The binder covers a mostly helical surface of a DUF222 domain-containing protein from an Actinomycetes bacterium, where leucines and alanines lie among charged side chains. This account describes computed structures and predicted effects on binding, none of them measured.

Target: MRFASSRSSRSRLVDLVAALDEDDAPAAATWRLVSEAAAKLGLPRPSYPHVRRLVIAERHRRRLRRARNEILEEAASTLAAGRVPGFDYTLGRLLDAEAALAAEEAGVSETQGALRG

Starting nanobody: QVQLQESGGGLVQAGGSLRLSCAASGRTSSIVRMGWFRQAPGTEREFVAAIYIFFDIIYYADSVKGRFTISIDKAKNTVYLQMNSLKPEDTAVYYCAAKAQIGPYQYTYYWGQGTQVTVSS

This is the structural model for those sequences.
């Protein structure tokens, strides 16, 4: 797998945070890893405040994905037990989760800001 | 989508060495990070070492620096953990973990079954 070298610096920073951030680490640890990776790519070192905002957004997206996956697993478990899940309820929850994920992904493109030179 | 198979665990005397292996199969081109975690009875799983494959960044927990060495054979999709100067406190089940891309900006973890390492006094 390769990082998309033809994409803007804004997209590449979001890629690095998504790849390098771990839920159980402080944002400062992610900032150090992202800074080292940026150097290897010939990119300017990103500021800590910018990386911290991206970490917060990334971890929020992960929570939304986990919540969506729980809804899907709940529905699958209900069907395996021979019951019919409440279709309108389950669909509504899933649509809300997908809308929240789409909003976070759109905001990610806008919140990438310029890398500090 | 990614399967991990650990090997190389066992019983060793303090001061000894072991080499763990973890072979990845399936959609291995999606893997961005491979590494090792460990868990002793009654404790939380703790990070040991990892390699970020694309960047060749290697990262160790402070407790193992200088004693453990992580390496990778990219052609075999296999990561190794060389453990030297083993201490009784290194006794744990060692788990291989792989972080893989499953979509744009989307990553997940795959875990091996674990291999027991026991270091006797």
């Amino acid at each position: 797998m390769r990082f998309a070298s033809s994409r803007s610096s804004r997209s590449r920073l979001v890629d690095l945070v998504a790849a390098l951030d771990e839920d159980d680490a402080p944002a400062a640890a992610t900032w150090r890893l992202v800074s080292e990776a940026a150097a290897k790519l010939g990119l300017p070192r990103p500021s800590y405040p910018h990386v911290r905002r991206l970490v917060i957004a990334e971890r929020h997206r992960r929570r939304l994905r986990r919540a969506r996956n729980e809804i899907l697993e709940e529905a699958a478990s209900t069907l395996a037990a021979g019951r019919v899940p409440g279709f309108d309820y389950t669909l509504g929850r899933l649509l809300d989760a997908e809308a929240a994920l789409a909003a976070e992904e759109a905001g990610v493109s806008e919140t990438q800001g310029a890398l500090r030179g | 989508q990614v399967q991990l198979q650990e090997s190389g665990g066992g019983l060793v005397q303090a001061g000894g060495s072991l080499r763990l292996s973890c072979a990845a199969s399936g959609r291995t081109s999606s893997i961005v990070r491979m590494g090792w975690f460990r868990q002793a009875p009654g404790t939380e799983r703790e990070f040991v070492a990892a390699i970020y494959i694309f960047f060749d960044i290697i990262y160790y927990a402070d407790s193992v620096k200088g004693r453990f060495t992580i390496s990778i054979d990219k052609a075999k999709n296999t990561v190794y953990l060389q453990m030297n100067s083993l201490k009784p406190e290194d006794t744990a089940v060692y788990y291989c973990a792989a972080k893989a891309q499953i979509g744009p900006y989307q990553y997940t973890y795959y875990w091996g079954q674990g291999t027991q390492v026991t270091v006797s006094s």

Residues are numbered sequentially along each chain, not by an antibody scheme. Every edit is in the binder, and each design is compared with its parent, the best design so far.

Problem: Binder Phe55, in CDR2, lies against target Phe3, Leu16, Ala37 and Leu41, while Tyr107, in CDR3, covers target Ala18 and Ala19. What follows from p.Phe55Tyr with p.Tyr107Phe?

Solution: The pair is predicted to weaken binding, and the parent stays. No reliable pose emerges, so new contacts are unknown. A hydroxyl may be unwelcome among the greasy neighbours of position 55, though either edit could be responsible.

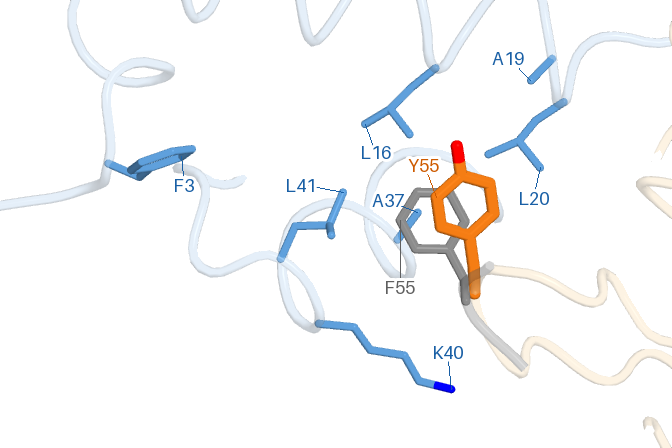
The p.Phe55Tyr site near target Phe3, Leu16 and Leu41, with the old side chain gray, the new one orange and target residues blue. Here and below, any dashes link polar atoms that lie close in one sampled model; the text follows the consensus of the predictions, so the two can differ.

Problem: Binder Phe54 touches target Phe3, Asp56 grazes target Lys40, and Tyr105 hydrogen-bonds to target Arg7 while covering Val14, Asp15 and Ala18. How do p.Phe54Leu, p.Asp56Pro and p.Tyr105Gly fare?

Solution: The calculation strongly disfavors them, and the binder's placement is uncertain. Two rings disappear and proline constrains the CDR2 backbone, but these effects cannot be separated.

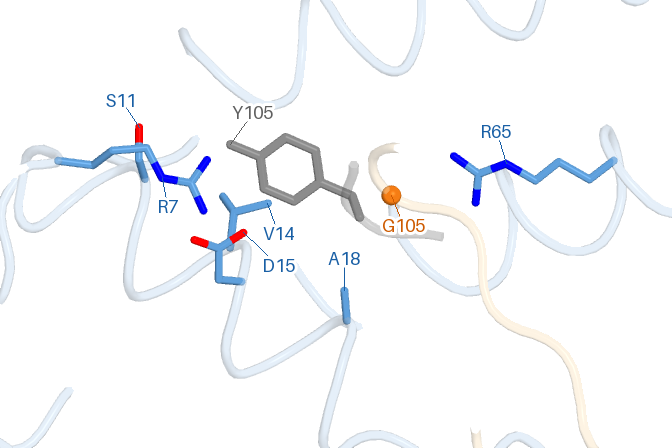
The p.Tyr105Gly edit, laid onto the parent's pose, near target Arg7, Val14 and Asp15.

Problem: Binder Val32, in CDR1, touches target Met1. In CDR3, Pro104 brushes target Arg65 and Gln106 rests against it. What do p.Val32Ile, p.Pro104Tyr and p.Gln106Glu do?

Solution: They are predicted to strengthen binding, and this design becomes the parent. Ile32 meets target Ala19, and Tyr104 lightly touches target Arg7, Asp15 and Arg65. Glu106 stays against target Arg65 and adds a salt bridge to Arg68, while binder Tyr105 gains a hydrogen bond to target Asp15. An acid plausibly suits these arginines, although the three edits share the credit.

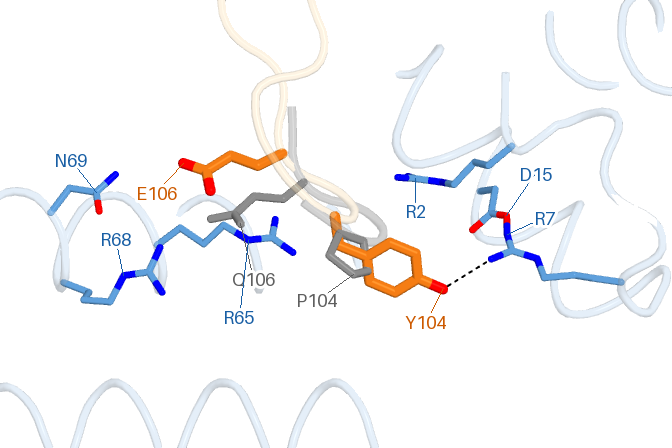
The p.Gln106Glu and p.Pro104Tyr edits with target Arg7, Asp15, Arg65 and Arg68.

Problem: Within CDR3, Gln101 skims target Arg2, Gly103 has no lasting contact, and Tyr107 lies over target Ala18 and Ala19. What comes of p.Gln101Arg, p.Gly103Gln and p.Tyr107Phe?

Solution: Predicted binding weakens sharply, with no dependable pose. The added positive charge may repel target Arg2, or the loop may need glycine's flexibility.

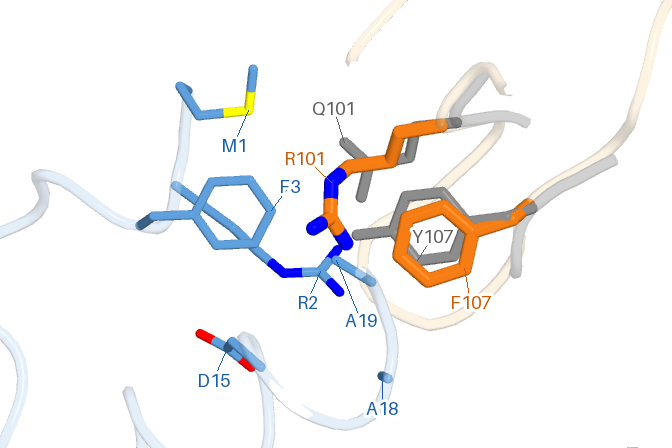
The p.Tyr107Phe and p.Gln101Arg edits, laid onto the parent's pose, near target Arg2, Ala18 and Ala19.

Problem: Binder Phe54 contacts target Phe3 and Leu41, and Ile57 sits against target Leu33, Glu36, Ala37 and Lys40. What is the effect of p.Phe54Gly with p.Ile57Val?

Solution: This design is heavily disfavored by the calculation and has no trustworthy placement. Both edits remove nonpolar bulk, which probably leaves CDR2 covering less of the target's hydrophobic patch.

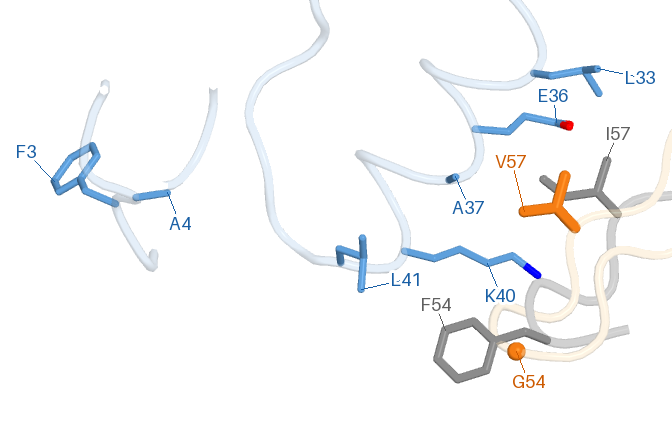
The p.Ile57Val and p.Phe54Gly edits beside target Phe3, Leu33, Ala37 and Leu41.

Problem: Binder Ile32 rests on target Ala19, while Gly103 has no steady partner. How does the design respond to p.Ile32Met and p.Gly103Lys?

Solution: Binding is predicted to weaken greatly, and the pose is unresolved. Methionine is more flexible than isoleucine and may fit less snugly. Lost contacts cannot explain a cost at position 103, though altered loop shape might.

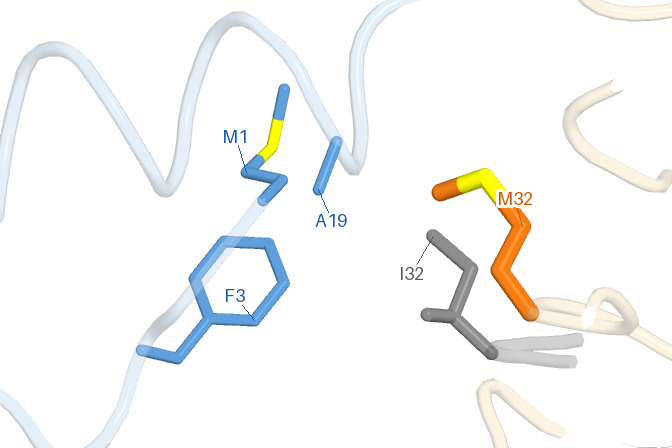
The p.Ile32Met edit with target Met1, Phe3 and Ala19.

Problem: Binder Tyr52 lies on target Leu20 and Leu33. Nearby, Phe55 touches target Phe3, Leu16, Leu20, Ala37 and Leu41, with a backbone hydrogen bond to Lys40. What happens with p.Tyr52Phe and p.Phe55Met?

Solution: The calculation ranks this far below the parent and settles on no clear pose. Both replacements are hydrophobic, so greasiness alone seems insufficient. The flat ring at position 55 may matter.

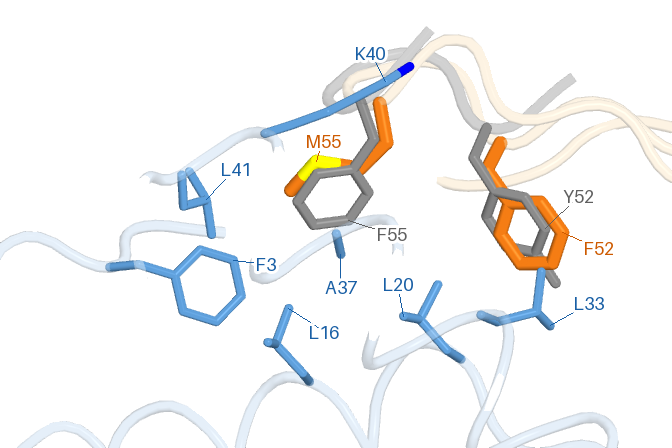
The p.Phe55Met and p.Tyr52Phe edits among target Leu16, Leu20, Leu33 and Leu41.

Problem: Binder Gln101 only brushes target Arg2, whereas Glu106 leans on target Arg65 and pairs with Arg68. Where do p.Gln101Arg and p.Glu106Asn lead?

Solution: They lead to much weaker predicted binding, without a credible pose. Adding a positive charge and removing a negative one likely makes CDR3 a poorer match for these arginines.

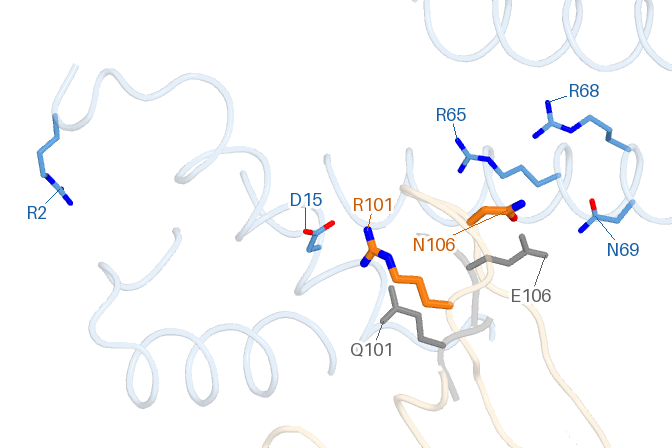
The p.Glu106Asn and p.Gln101Arg edits near target Arg2, Arg65 and Arg68.

Problem: Binder Lys99, in CDR3, bridges to target Glu22 and hydrogen-bonds to the Ala19 backbone, though it sits near target Arg62. Tyr105 covers target Val14, Asp15 and Ala18, hydrogen-bonding to Asp15 and, through backbone, Arg65. What about p.Lys99His with p.Tyr105His?

Solution: The pair is strongly disfavored by the calculation, and its contacts cannot be read reliably. Histidine, shorter than lysine and mostly neutral, probably cannot sustain the salt bridge.

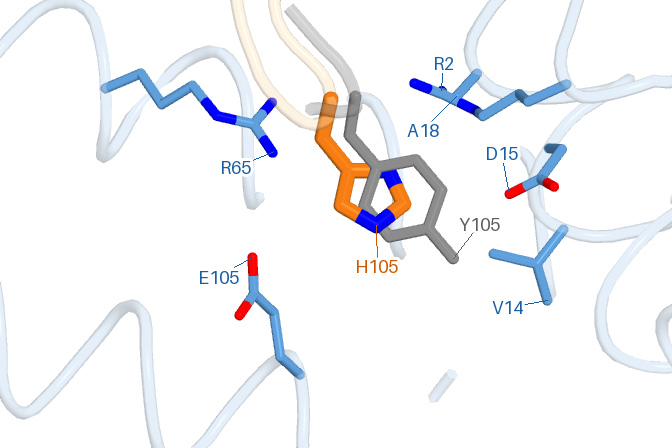
The p.Tyr105His edit, laid onto the parent's pose, beside target Val14, Asp15 and Ala18.

Problem: Binder Tyr52 contacts target Leu20 and Leu33, and Gly103 makes no consistent contact. How do p.Tyr52His and p.Gly103Leu compare with the parent?

Solution: They are predicted to weaken binding substantially, leaving the pose in doubt. Polar histidine may suit two leucines poorly. This is also the third disfavored design to replace Gly103, though never alone.

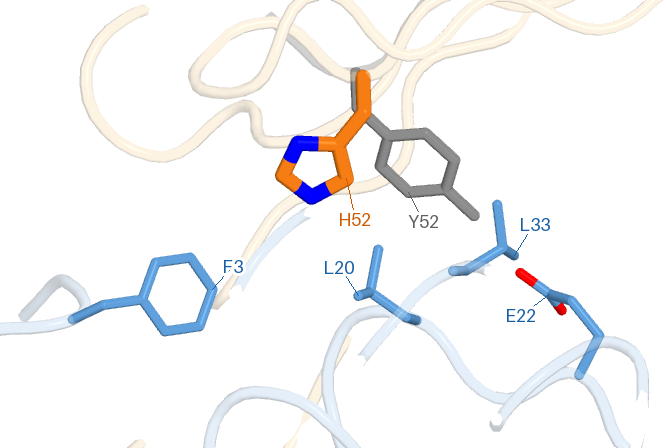
The p.Tyr52His edit facing target Leu20 and Leu33.

Problem: Binder Phe55 occupies the patch around target Leu16, Ala37 and Leu41, while Tyr104 grazes target Arg7, Asp15 and Arg65. What results from p.Phe55Tyr with p.Tyr104Gln?

Solution: The calculation disfavors this design and gives no firm pose. Tyr55 has now lost ground with two different partner edits, which suggests that its hydroxyl is a liability here.

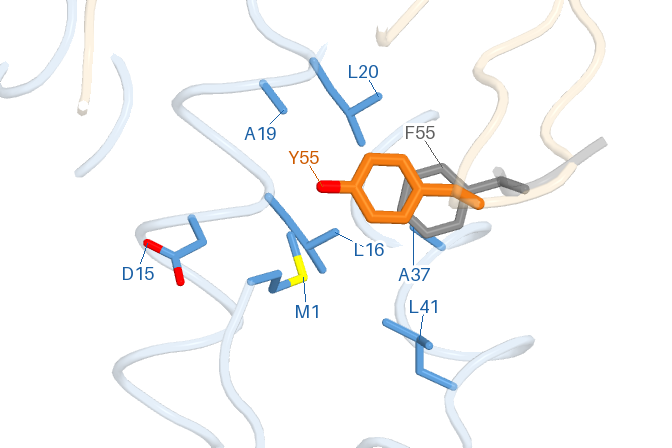
The p.Phe55Tyr edit among target Leu16, Leu20, Ala37 and Leu41.

Problem: Binder Tyr52 and Ile57 both touch target Leu33, with Tyr52 also reaching target Leu20 and Ile57 reaching Glu36, Ala37 and Lys40. What do p.Tyr52Ala and p.Ile57Trp bring?

Solution: Predicted binding falls steeply, and no convincing pose is found. Alanine may leave a gap over the leucines, while tryptophan may crowd the helix.

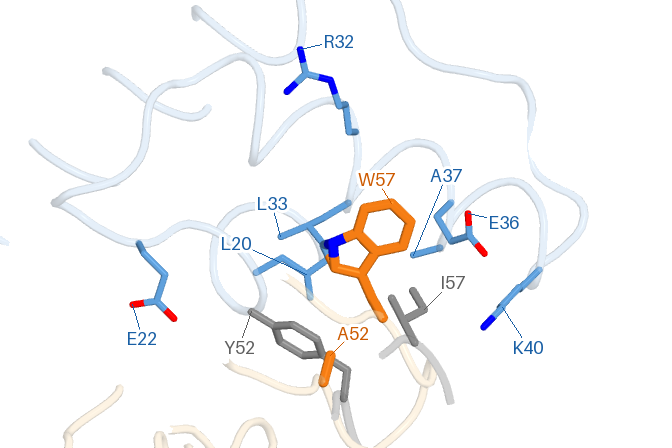
The p.Ile57Trp and p.Tyr52Ala edits with target Leu20, Leu33, Glu36 and Lys40.

Problem: Binder Arg33, in CDR1, forms a salt bridge with target Glu22, and Tyr105 covers target Val14, Asp15 and Ala18. How does p.Arg33Lys with p.Tyr105Gly turn out?

Solution: The calculation favors it, making it the new parent. Lys33 keeps the salt bridge. Gly105 retains only the backbone hydrogen bond to target Arg65, and binder Tyr104 now hydrogen-bonds to target Asp15. The contacts do not fully explain the gain, though glycine may let the loop resettle. The earlier loss involving Gly105 may therefore reflect its CDR2 companions or its different parent.

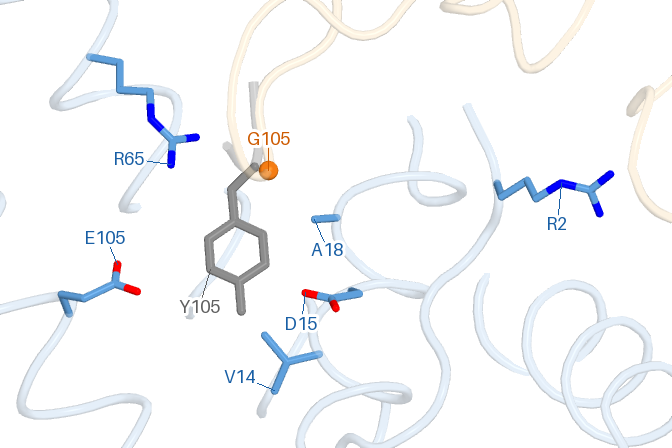
The p.Tyr105Gly edit near target Val14, Asp15, Ala18 and Arg65.

Problem: Binder Ile32 touches target Ala19, and Phe55 nestles among target Leu16, Leu20, Ala37 and Leu41. What follows from p.Ile32Tyr and p.Phe55Leu?

Solution: Binding is predicted to weaken markedly, with no secure placement. Tyrosine may be too bulky at position 32, and leucine may not fill the space left by the ring at 55.

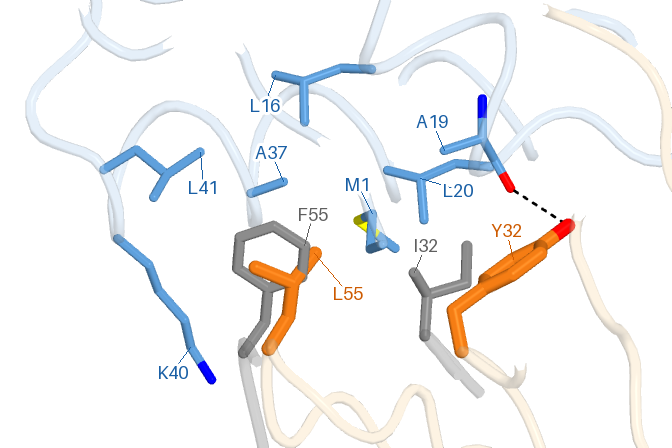
The p.Phe55Leu and p.Ile32Tyr edits beside target Leu16, Ala19, Leu20 and Leu41.

Problem: Binder Tyr52 rests on target Leu20 and Leu33, while Gly105 offers a backbone hydrogen bond to target Arg65. What is the effect of p.Tyr52Ile with p.Gly105Arg?

Solution: The pair is predicted to strengthen binding and is carried forward. Ile52 keeps both leucine contacts. Arg105 lies along target Val14 and Ala18, forms salt bridges with target Asp15 and Glu105, and makes a backbone hydrogen bond with target Arg61. Reaching two acids may outweigh its closeness to the like-charged target Arg7, though Ile52 could also contribute. Binder Ile57 loses contact with target Leu33, and Tyr104 loses its hydrogen bond to target Asp15.

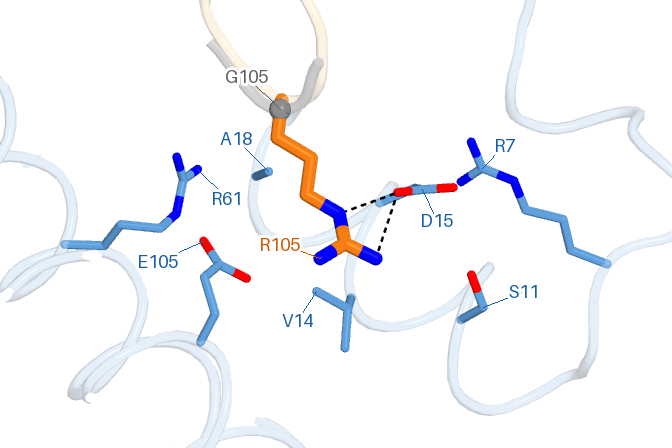
The p.Gly105Arg edit with target Arg7, Asp15, Arg61 and Glu105.

Problem: Binder Lys33 pairs with target Glu22, Tyr104 now stacks against and hydrogen-bonds to target Arg7, and Arg105 bridges target Asp15 and Glu105. How do p.Lys33Val, p.Tyr104Ala and p.Arg105His fare?

Solution: They are strongly disfavored by the calculation and yield no reliable pose. Giving up three salt bridges and the tyrosine's contacts together is the likely cost.

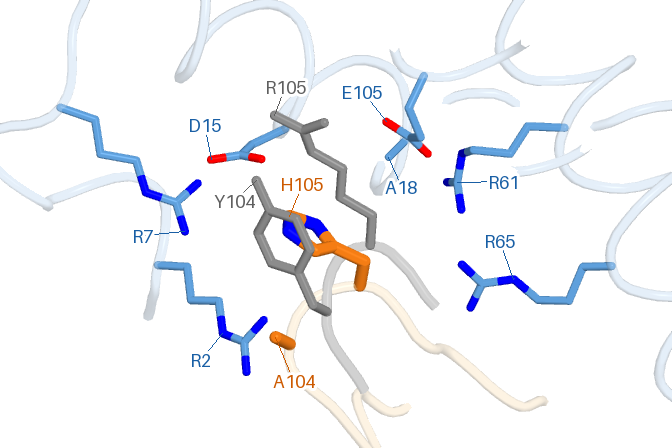
The p.Arg105His and p.Tyr104Ala edits, laid onto the parent's pose, near target Arg7, Asp15 and Glu105.

The best design overall carries p.Val32Ile, p.Arg33Lys, p.Tyr52Ile, p.Pro104Tyr, p.Tyr105Arg and p.Gln106Glu. Its predicted binding is far stronger than that of the start, though its modelled interface is only moderately certain.

Final nanobody: QVQLQESGGGLVQAGGSLRLSCAASGRTSSIIKMGWFRQAPGTEREFVAAIIIFFDIIYYADSVKGRFTISIDKAKNTVYLQMNSLKPEDTAVYYCAAKAQIGYREYTYYWGQGTQVTVSS

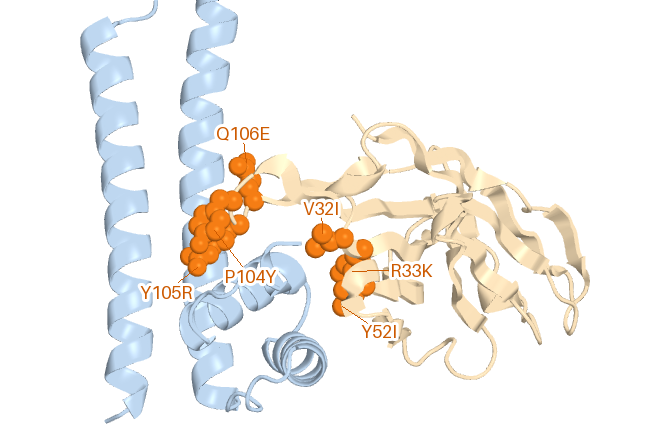
The whole final complex, with the target pale blue, the binder pale orange and side chains that differ from the start as orange spheres.

The predictions favor a binder that covers this target's hydrophobic patch and pairs with the charges around it. On the binder, Phe55 supplies a plain aromatic ring against target Phe3, Leu16, Ala37 and Leu41. Branched nonpolar Ile52 covers target Leu20 and Leu33, Ile57 lies along target Glu36, Ala37 and Lys40, and Ile32 meets target Met1 and Ala19. Binder Tyr59 and Tyr107 add cover over target Leu33 and Ala18, respectively.

Among polar contacts, the predictions favor lysines at binder positions 33 and 99, with Tyr109, facing target Glu22. They also favor a long, positive Arg105 reaching target Asp15 and Glu105, flanked by Tyr104 against target Arg7 and acidic Glu106 against target Arg65.

Binder changes to avoid are replacing Phe55 or Gly103, shrinking Phe54, putting arginine at 101 or histidine at 105, and giving up the salt bridges. Because every design combines edits, these preferences remain inferences about individual positions.